Biochemist: The target is a DUF1902 domain-containing protein from Nitrospirota: MDDKNYLFAIRHRDGGVTLYIDEAYAQERGADMSKLVKIEIPKDLFINGTVQQVREYVANYLEALETGSAKG

The starting nanobody is: QVQLQESGGGLVQAGGSLRLSCAASGSLYNIIILGWYRQAPGKEREFVAGIFYNGNPAYADSVKGRFTISRDNAKNTVYLQMNSLKPEDTAVYYCAVRQIEYASYSDRYNRIVIYWGQGTQVTVSS

In silico complex, binder last:
Amino acid sequence: MDDKNYLFAIRHRDGGVTLYIDEAYAQERGADMSKLVKIEIPKDLFINGTVQQVREYVANYLEALETGSAKG
Amino acid sequence: QVQLQESGGGLVQAGGSLRLSCAASGSLYNIIILGWYRQAPGKEREFVAGIFYNGNPAYADSVKGRFTISRDNAKNTVYLQMNSLKPEDTAVYYCAVRQIEYASYSDRYNRIVIYWGQGTQVTVSS
Repeated sequence: MDDKNYLFAIRHRDGGVTLYIDEAYAQERGADMSKLVKIEIPKDLFINGTVQQVREYVANYLEALETGSAKG
Repeated sequence: QVQLQESGGGLVQAGGSLRLSCAASGSLYNIIILGWYRQAPGKEREFVAGIFYNGNPAYADSVKGRFTISRDNAKNTVYLQMNSLKPEDTAVYYCAVRQIEYASYSDRYNRIVIYWGQGTQVTVSS
């Protein structure tokens, strides 16, 4: 079995991030599934990370994806 | 709100075993991990063992092979079977759950919340 841990996230235009435990929850909450990003979270961060640390990790991940996609 | 009630702590001789229980109740949803942390006098609270949302267990290196975490699917209860106990396992053991909670009106600012039990003392004498 996959021993990795994931969250799902959407970054909004104002820079805020919404987190979801899985795709089913995101769909239930009415998320735009075309914007949903699956993000591997390090185990230590899940176990010991503060709320802010997890949110910062996710925000940085999403920013890196946007920058890398733009190739600017 | 989430309430966590630990039980099963006590005094045991080195080499002995204990089984801790944690009953979780309340608004349990979007659970990331449910498990155990411990804190010895003068030390920081540390992770011991937990079960992730996907069913996978995790253990601190110091307890691997000696401790086993399990969950009763019919109950919101997790157990920590502690074997081959050592004096350095002496600590207050806290049950904890981390879960994703949303603000009452908007998903944009949902957050990760941790809830703690009150703790149960485990003392391992040499």

Structural biologist: Every structure and outcome here is a computed prediction, with no measurement behind it.

Biochemist: Numbering sequentially along each chain, the first candidate has F to L at position 52, in the binder's CDR2. F52 rests against target N5, K43, F46 and I47. What happens?

Structural biologist: It is predicted to bind better and becomes the running best. L52 packs only on target I47, while binder Y53 and N54 gain contacts with target D22 and N5. The smaller side chain may let the loop settle.

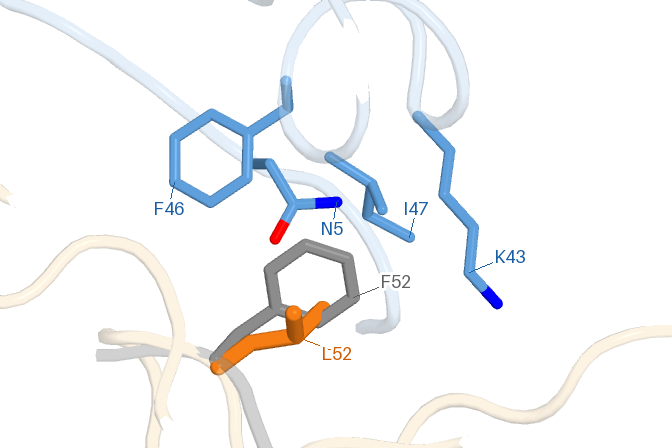
F to L at position 52, with the old side chain gray, the new one orange, and target N5, K43, F46 and I47 blue. The close-ups each come from a single predicted structure, whose polar contacts are dashed; the discussion ignores those that don't recur across predictions.

Biochemist: What about Y to P at position 53? Binder Y53 lies against target I21 and D22, hydrogen bonding to D22.

Structural biologist: Predicted binding is worse, so Y53 stays. Proline touches target I21 and F46 but loses D22. It cannot donate that hydrogen bond, and it may also constrain the loop.

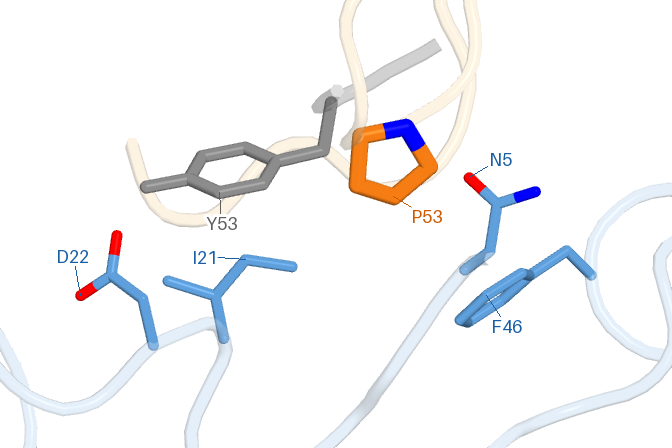
Y to P at position 53, beside target N5, I21, D22 and F46.

Biochemist: Now L to M at position 52, R to K at position 98 and Y to L at position 102. L52 contacts target I47. In CDR3, R98 hydrogen bonds to the backbone of target L45, F46, I47 and G49, and Y102 packs against target Y25 and R29.

Structural biologist: This candidate is predicted to bind far worse and is dropped. No reliable bound structure emerges. Lysine may not reproduce arginine's spread of hydrogen bonds, but any of the three mutations could be responsible.

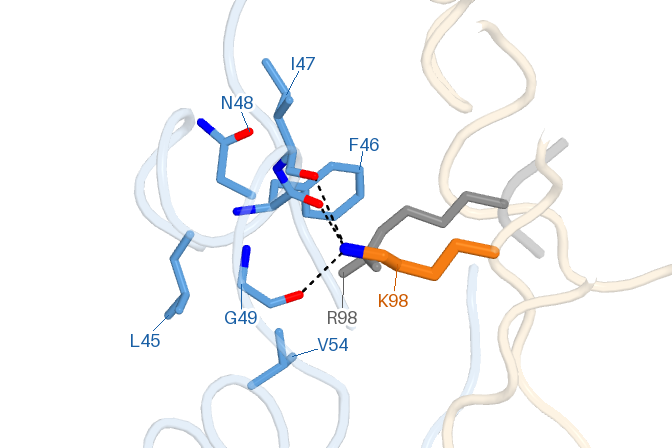
R to K at position 98, near target L45, F46, I47, N48 and G49.

Biochemist: And D to Q at position 107, in CDR3? D107 forms a salt bridge with target R29, and its backbone hydrogen bonds to target T18.

Structural biologist: Predicted binding is about the same, and the running best stands. Glutamine hydrogen bonds to target R29 instead, suggesting that the negative charge is dispensable.

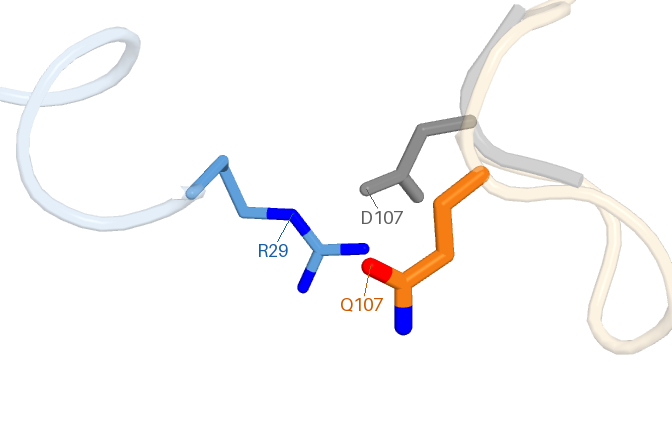
D to Q at position 107, next to target R29.

Biochemist: Take R to N at position 98. Besides its backbone partners, R98 packs against target I47 and N48.

Structural biologist: The candidate is predicted to bind far worse, with no dependable placement on the target, so R98 remains. Asparagine probably lacks the reach and the array of donors to engage several backbone carbonyls at once.

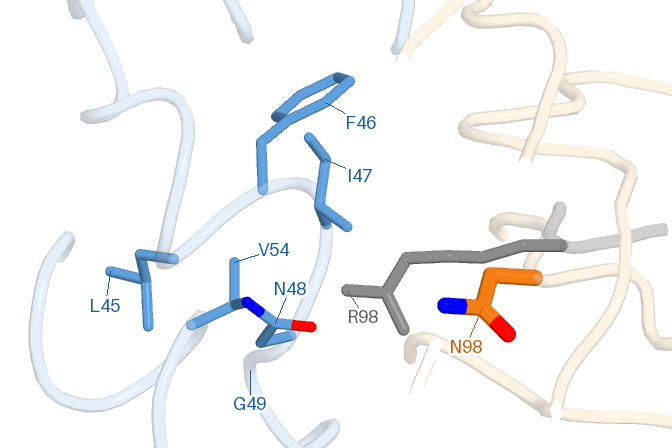
R to N at position 98, near target L45, F46, I47, N48 and G49.

Biochemist: How about Y to F at position 29, in CDR1? Binder Y29 only grazes target Y25.

Structural biologist: It is predicted to bind worse and is set aside. F29 makes no consistent contact, and binder L52 and N54 lose their hold on target I47 and N5. Why a missing hydroxyl would do that is unclear.

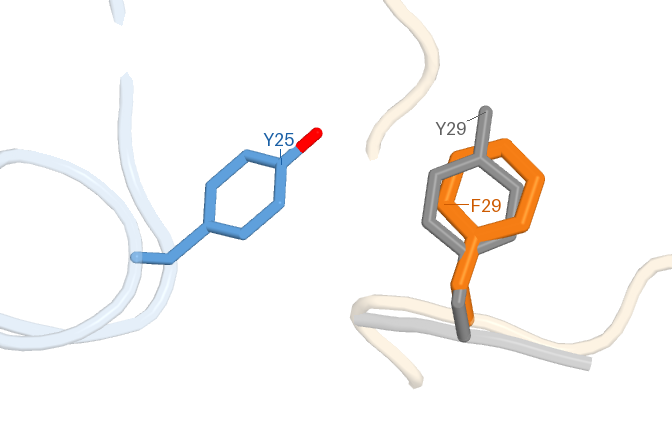
Y to F at position 29, with target Y25.

Biochemist: Also in CDR1, there is I to L at position 32. I32 sits against target F46.

Structural biologist: Predicted binding is better, making this the running best. L32 keeps target F46 and adds I21. Leucine branches farther from the backbone, which may suit the space between those hydrophobic residues.

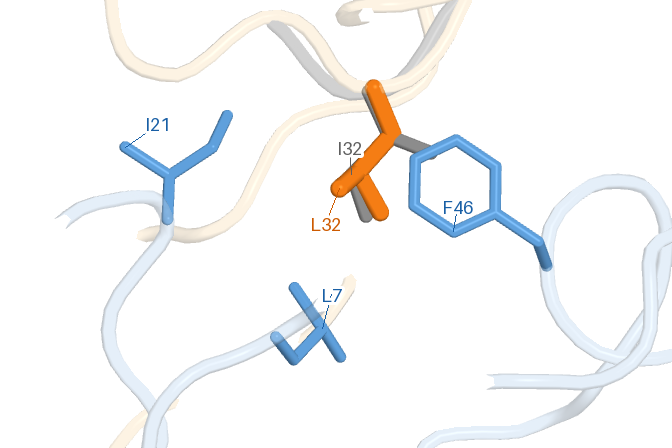
I to L at position 32, among target L7, I21 and F46.

Biochemist: Next come L to V at position 32 and N to P at position 56. L32 touches target I21 and F46. N56, in CDR2, packs on target M1 and hydrogen bonds to D3 and the backbone of D2.

Structural biologist: The pair is predicted to bind far worse, and neither is kept. V32 retains both partners, but P56 loses contact, and binder N54 loses its bonds to target K4 and N5. That points to proline disturbing the grip on the target's N-terminus, though valine may contribute.

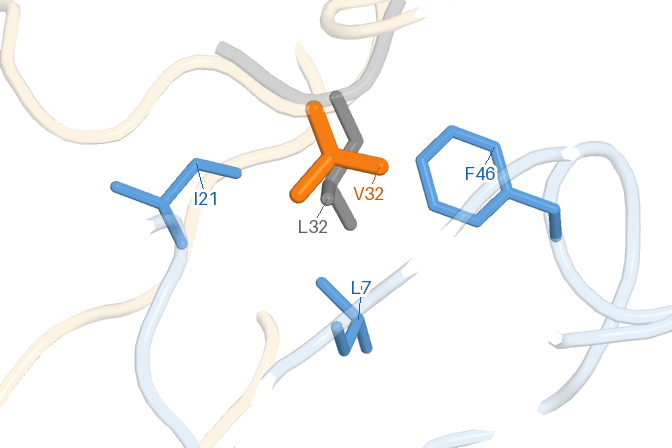
L to V at position 32, among target L7, I21 and F46.

Biochemist: What of Y to D at position 29 with Y to M at position 102? Binder Y29 brushes target Y25. Y102 packs against target Y20, Y25 and R29 and hydrogen bonds to the L19 backbone.

Structural biologist: Binding is predicted to be worse, so both tyrosines stay. Binder D29 finds no stable partner, and M102 keeps only target Y25 and R29. Losing the ring may matter, but position 29 is sensitive on its own.

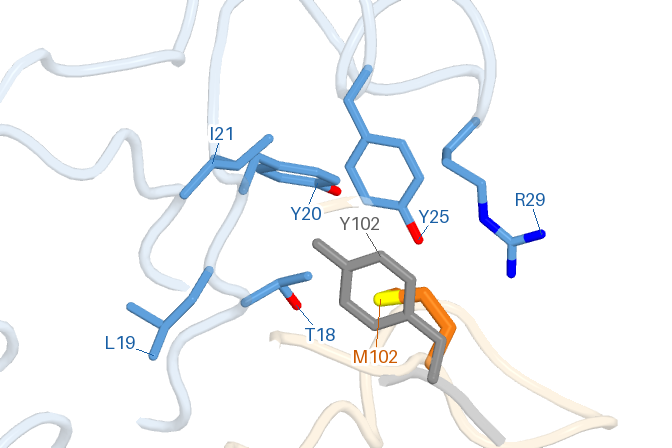
Y to M at position 102, beside target L19, Y20, Y25 and R29.

Biochemist: Consider L to I at position 52. In the running best, L52 lightly touches target N5, K43, F46 and I47.

Structural biologist: The prediction is far worse binding, without a trustworthy complex, and leucine stays. The two are the same size, so isoleucine's branch next to the backbone is the likely difficulty. Neither leucine nor the original phenylalanine has one.

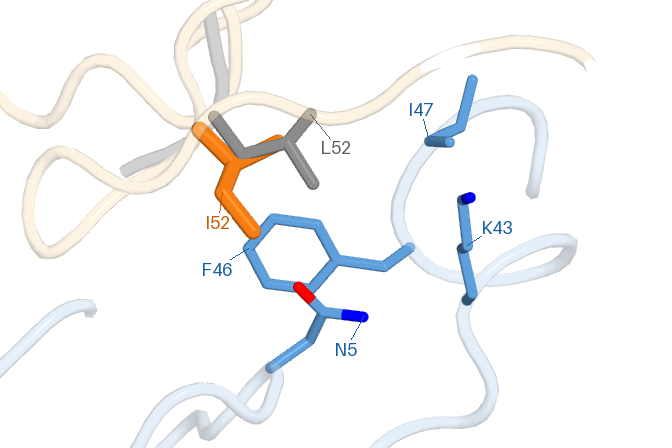
L to I at position 52, near target N5, K43, F46 and I47.

Biochemist: Then R to H at position 98 with I to M at position 100, both in CDR3. R98 has its backbone hydrogen bonds, while I100 skims target L7, L19 and I21.

Structural biologist: Together they are predicted to bind far worse and are discarded. M100 packs against those three and target Y20, but H98 just brushes target I47. The lost arginine bonds plausibly outweigh any added packing.

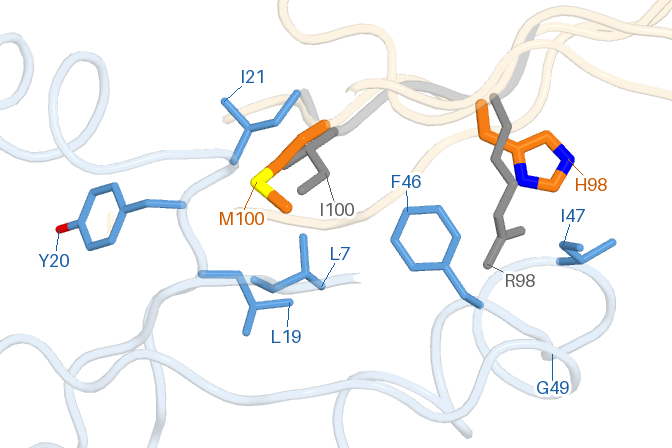
R to H at position 98 and I to M at position 100, with target L7, L19, Y20, I21, F46, I47 and G49.

Biochemist: And I to T at position 100 alone, where I100 makes those light contacts with target L7, L19 and I21?

Structural biologist: It is predicted to bind far worse, yielding no reliable complex, and is not kept. A smaller, polar side chain probably suits this hydrophobic patch poorly.

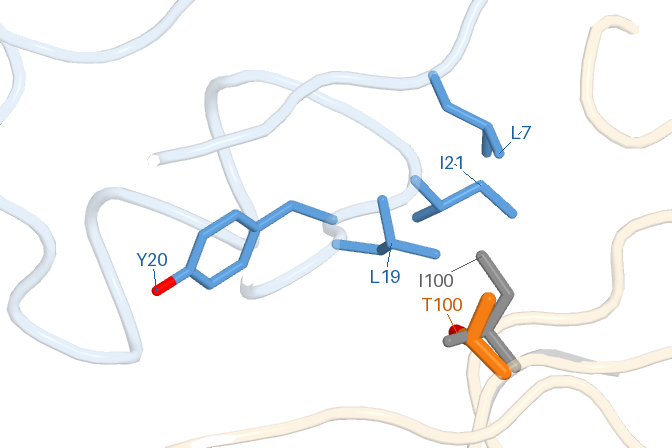
I to T at position 100, facing target L7, L19, Y20 and I21.

Biochemist: Another candidate combines I to L at position 100, D to P at position 107 and R to S at position 111. I100 skims that patch, D107 pairs with target R29, and R111 grazes target V51.

Structural biologist: This one is predicted to bind better, and all three enter the running best. L100 packs against target L19, Y20 and I21. P107 gives up the salt bridge and brushes target T18, while S111 still grazes V51. Closer packing at 100 is a plausible reason, but no mutation is isolated.

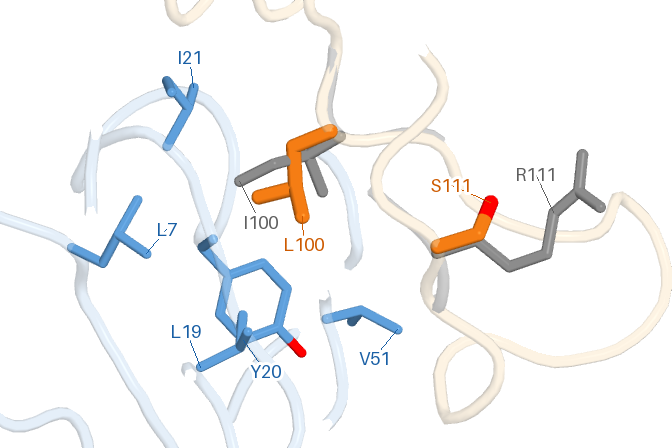
I to L at position 100 and R to S at position 111, with target L7, L19, Y20, I21 and V51.

Biochemist: What about N to G at position 30, I to K at position 33 and R to M at position 98? In CDR1, N30 contacts target I21 and Y25, and I33 contacts target I47. R98 bonds to the backbone of target F46, I47 and G49.

Structural biologist: Predicted binding is far worse, with no credible bound arrangement, so none carries forward. Methionine cannot supply arginine's hydrogen bonds, and lysine brings charge to a hydrophobic contact, but the effects cannot be separated.

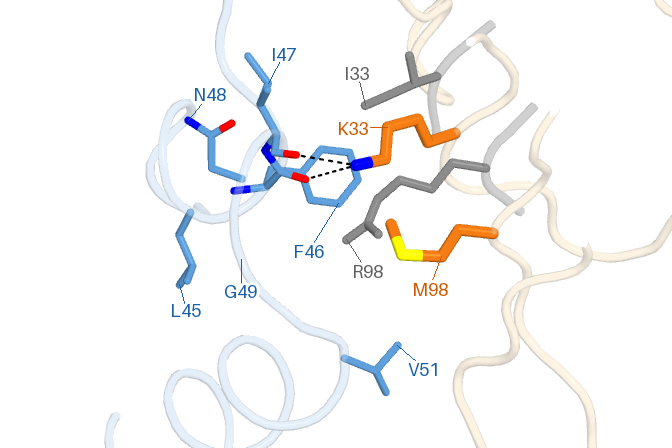
R to M at position 98 and I to K at position 33, near target F46, I47, N48 and G49.

Biochemist: Now N to A at position 54, P to I at position 107 and R to K at position 108. Binder N54 hydrogen bonds to target N5 and the K4 backbone. P107 brushes target T18, and R108 packs on target H12 and forms a salt bridge with D14.

Structural biologist: The trio is predicted to bind worse, leaving the running best unchanged. I107 reaches target R29, but A54 loses contact and K108 keeps only target H12. Binder N56 also loses its bond to target D2. Some of these polar losses probably explain it.

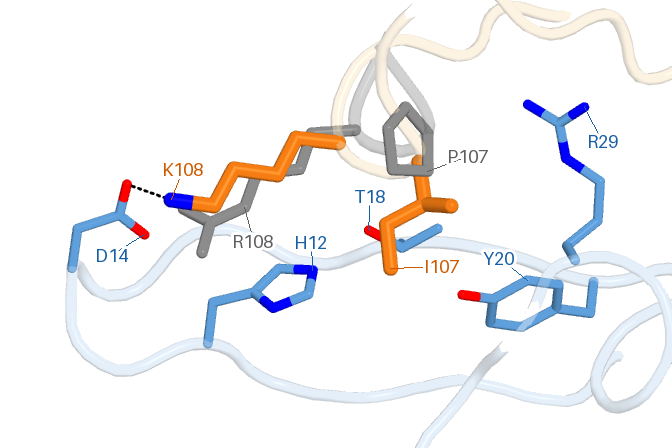
R to K at position 108 and P to I at position 107, beside target H12, D14, T18 and R29.

Biochemist: How does R to N at position 98 fare on the current running best? R98 still bonds to the backbone of target F46, I47 and G49.

Structural biologist: Again it is predicted to bind far worse and is dropped. N98 hardly touches target I47 and makes none of those bonds, which supports arginine acting as an anchor.

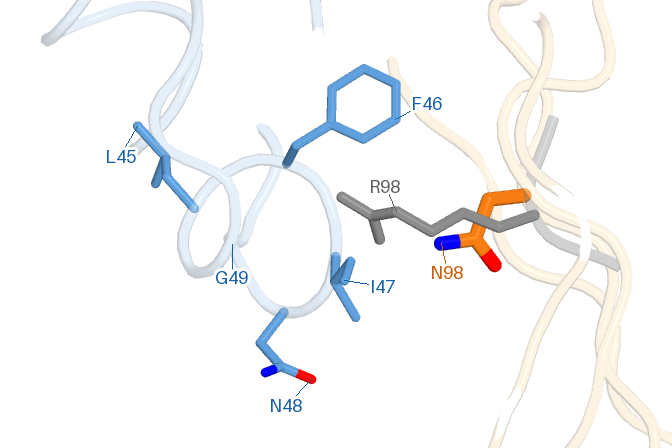
R to N at position 98, near target F46, I47, N48 and G49.

Biochemist: And Y to S at position 53? Y53 packs against target I21 and D22, with its hydrogen bond to D22.

Structural biologist: Worse binding is predicted, so tyrosine stays. S53 touches only target I21. Like proline, it loses D22, suggesting that a hydroxyl needs tyrosine's reach to be useful here.

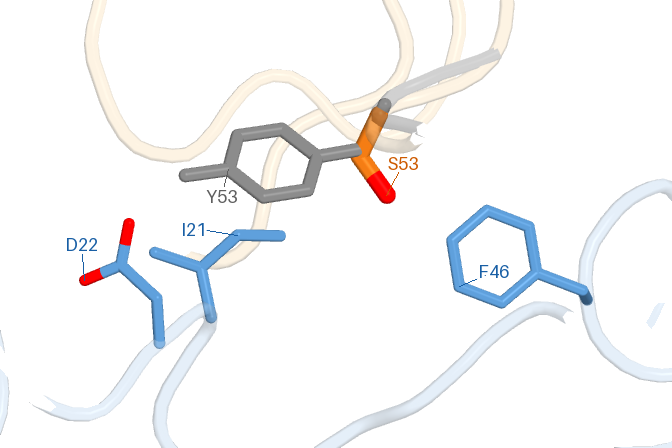
Y to S at position 53, beside target I21, D22 and F46.

Biochemist: In CDR3, take Y to V at position 109 with I to T at position 114. Y109 grazes target R55, and I114 has no consistent target contact.

Structural biologist: The pair is predicted to bind better and joins the running best. Neither new residue steadily touches the target. Binder L52 gains packing on target K43 and F46, while other contacts fade, including binder L32 with target I21. The contacts do not explain the gain.

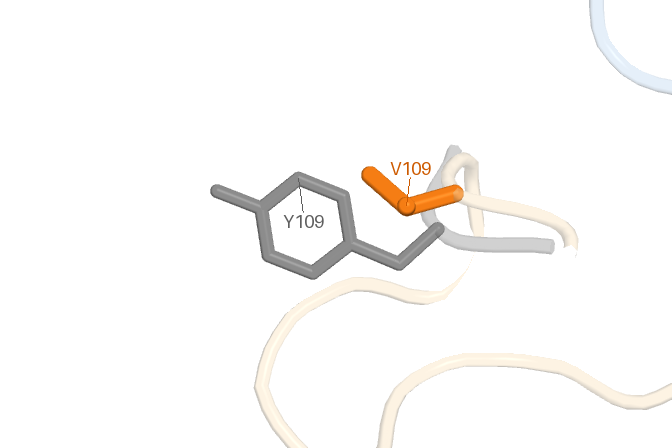
Y to V at position 109, with no target residue close enough to be drawn.

Biochemist: What about Y to F at position 102 with S to I at position 111? Y102 packs against target Y25 and R29 and bonds to the L19 backbone. S111 brushes target V51.

Structural biologist: Predicted binding is essentially unchanged, and the running best is retained. F102 loses the hydrogen bond but adds packing on target T18 and Y20, perhaps compensating. I111 still only brushes V51.

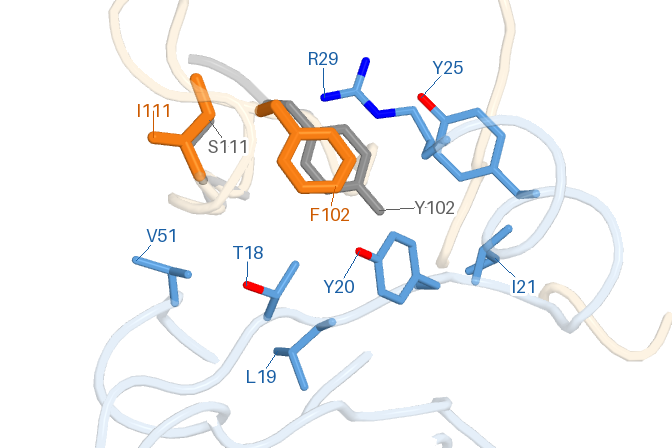
Y to F at position 102 and S to I at position 111, with target T18, L19, Y20, Y25, R29 and V51.

Biochemist: Which design is best overall?

Structural biologist: The one carrying L32, L52, L100, P107, V109, S111 and T114. It is predicted to bind far better than the start, with a confidently modelled interface: QVQLQESGGGLVQAGGSLRLSCAASGSLYNILILGWYRQAPGKEREFVAGILYNGNPAYADSVKGRFTISRDNAKNTVYLQMNSLKPEDTAVYYCAVRQLEYASYSPRVNSIVTYWGQGTQVTVSS

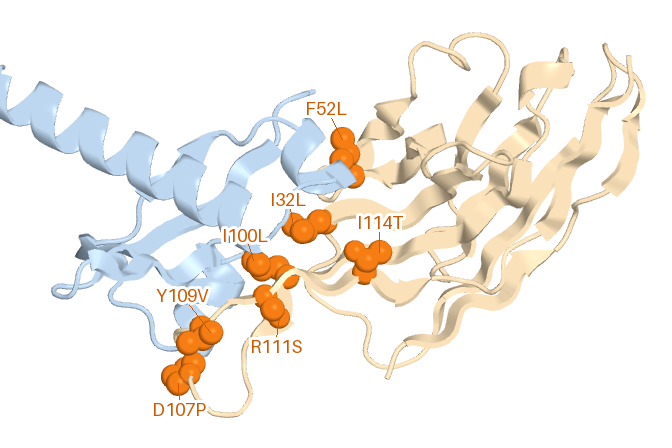
The final complex, with the target pale blue, the binder pale orange and the side chains that differ from the start as orange spheres.

Biochemist: So what does this target want from a binder?

Structural biologist: The predictions favor arginine at binder position 98, bonding to the target backbone at L45, F46, I47 and G49. Every candidate replacing it is predicted to bind far worse, although only asparagine appears alone.

They also favor hydrophobic packing: leucine at binder positions 32 and 52 against target F46, and, less certainly, leucine at 100 against target L19 and Y20. Tyrosine at 53 reaches target D22, and an aromatic ring at 102 suits target Y25 and R29. Binder N54 and N56, holding the target's N-terminus, and R108, against target H12, look worth keeping, though that evidence comes from combined mutations.

Positions 107 and 111 appear more tolerant, with no need for a salt bridge to target R29. The predictions disfavor isoleucine at 52, threonine at 100, proline or serine at 53, and replacing binder Y29, despite its slight contact with the target.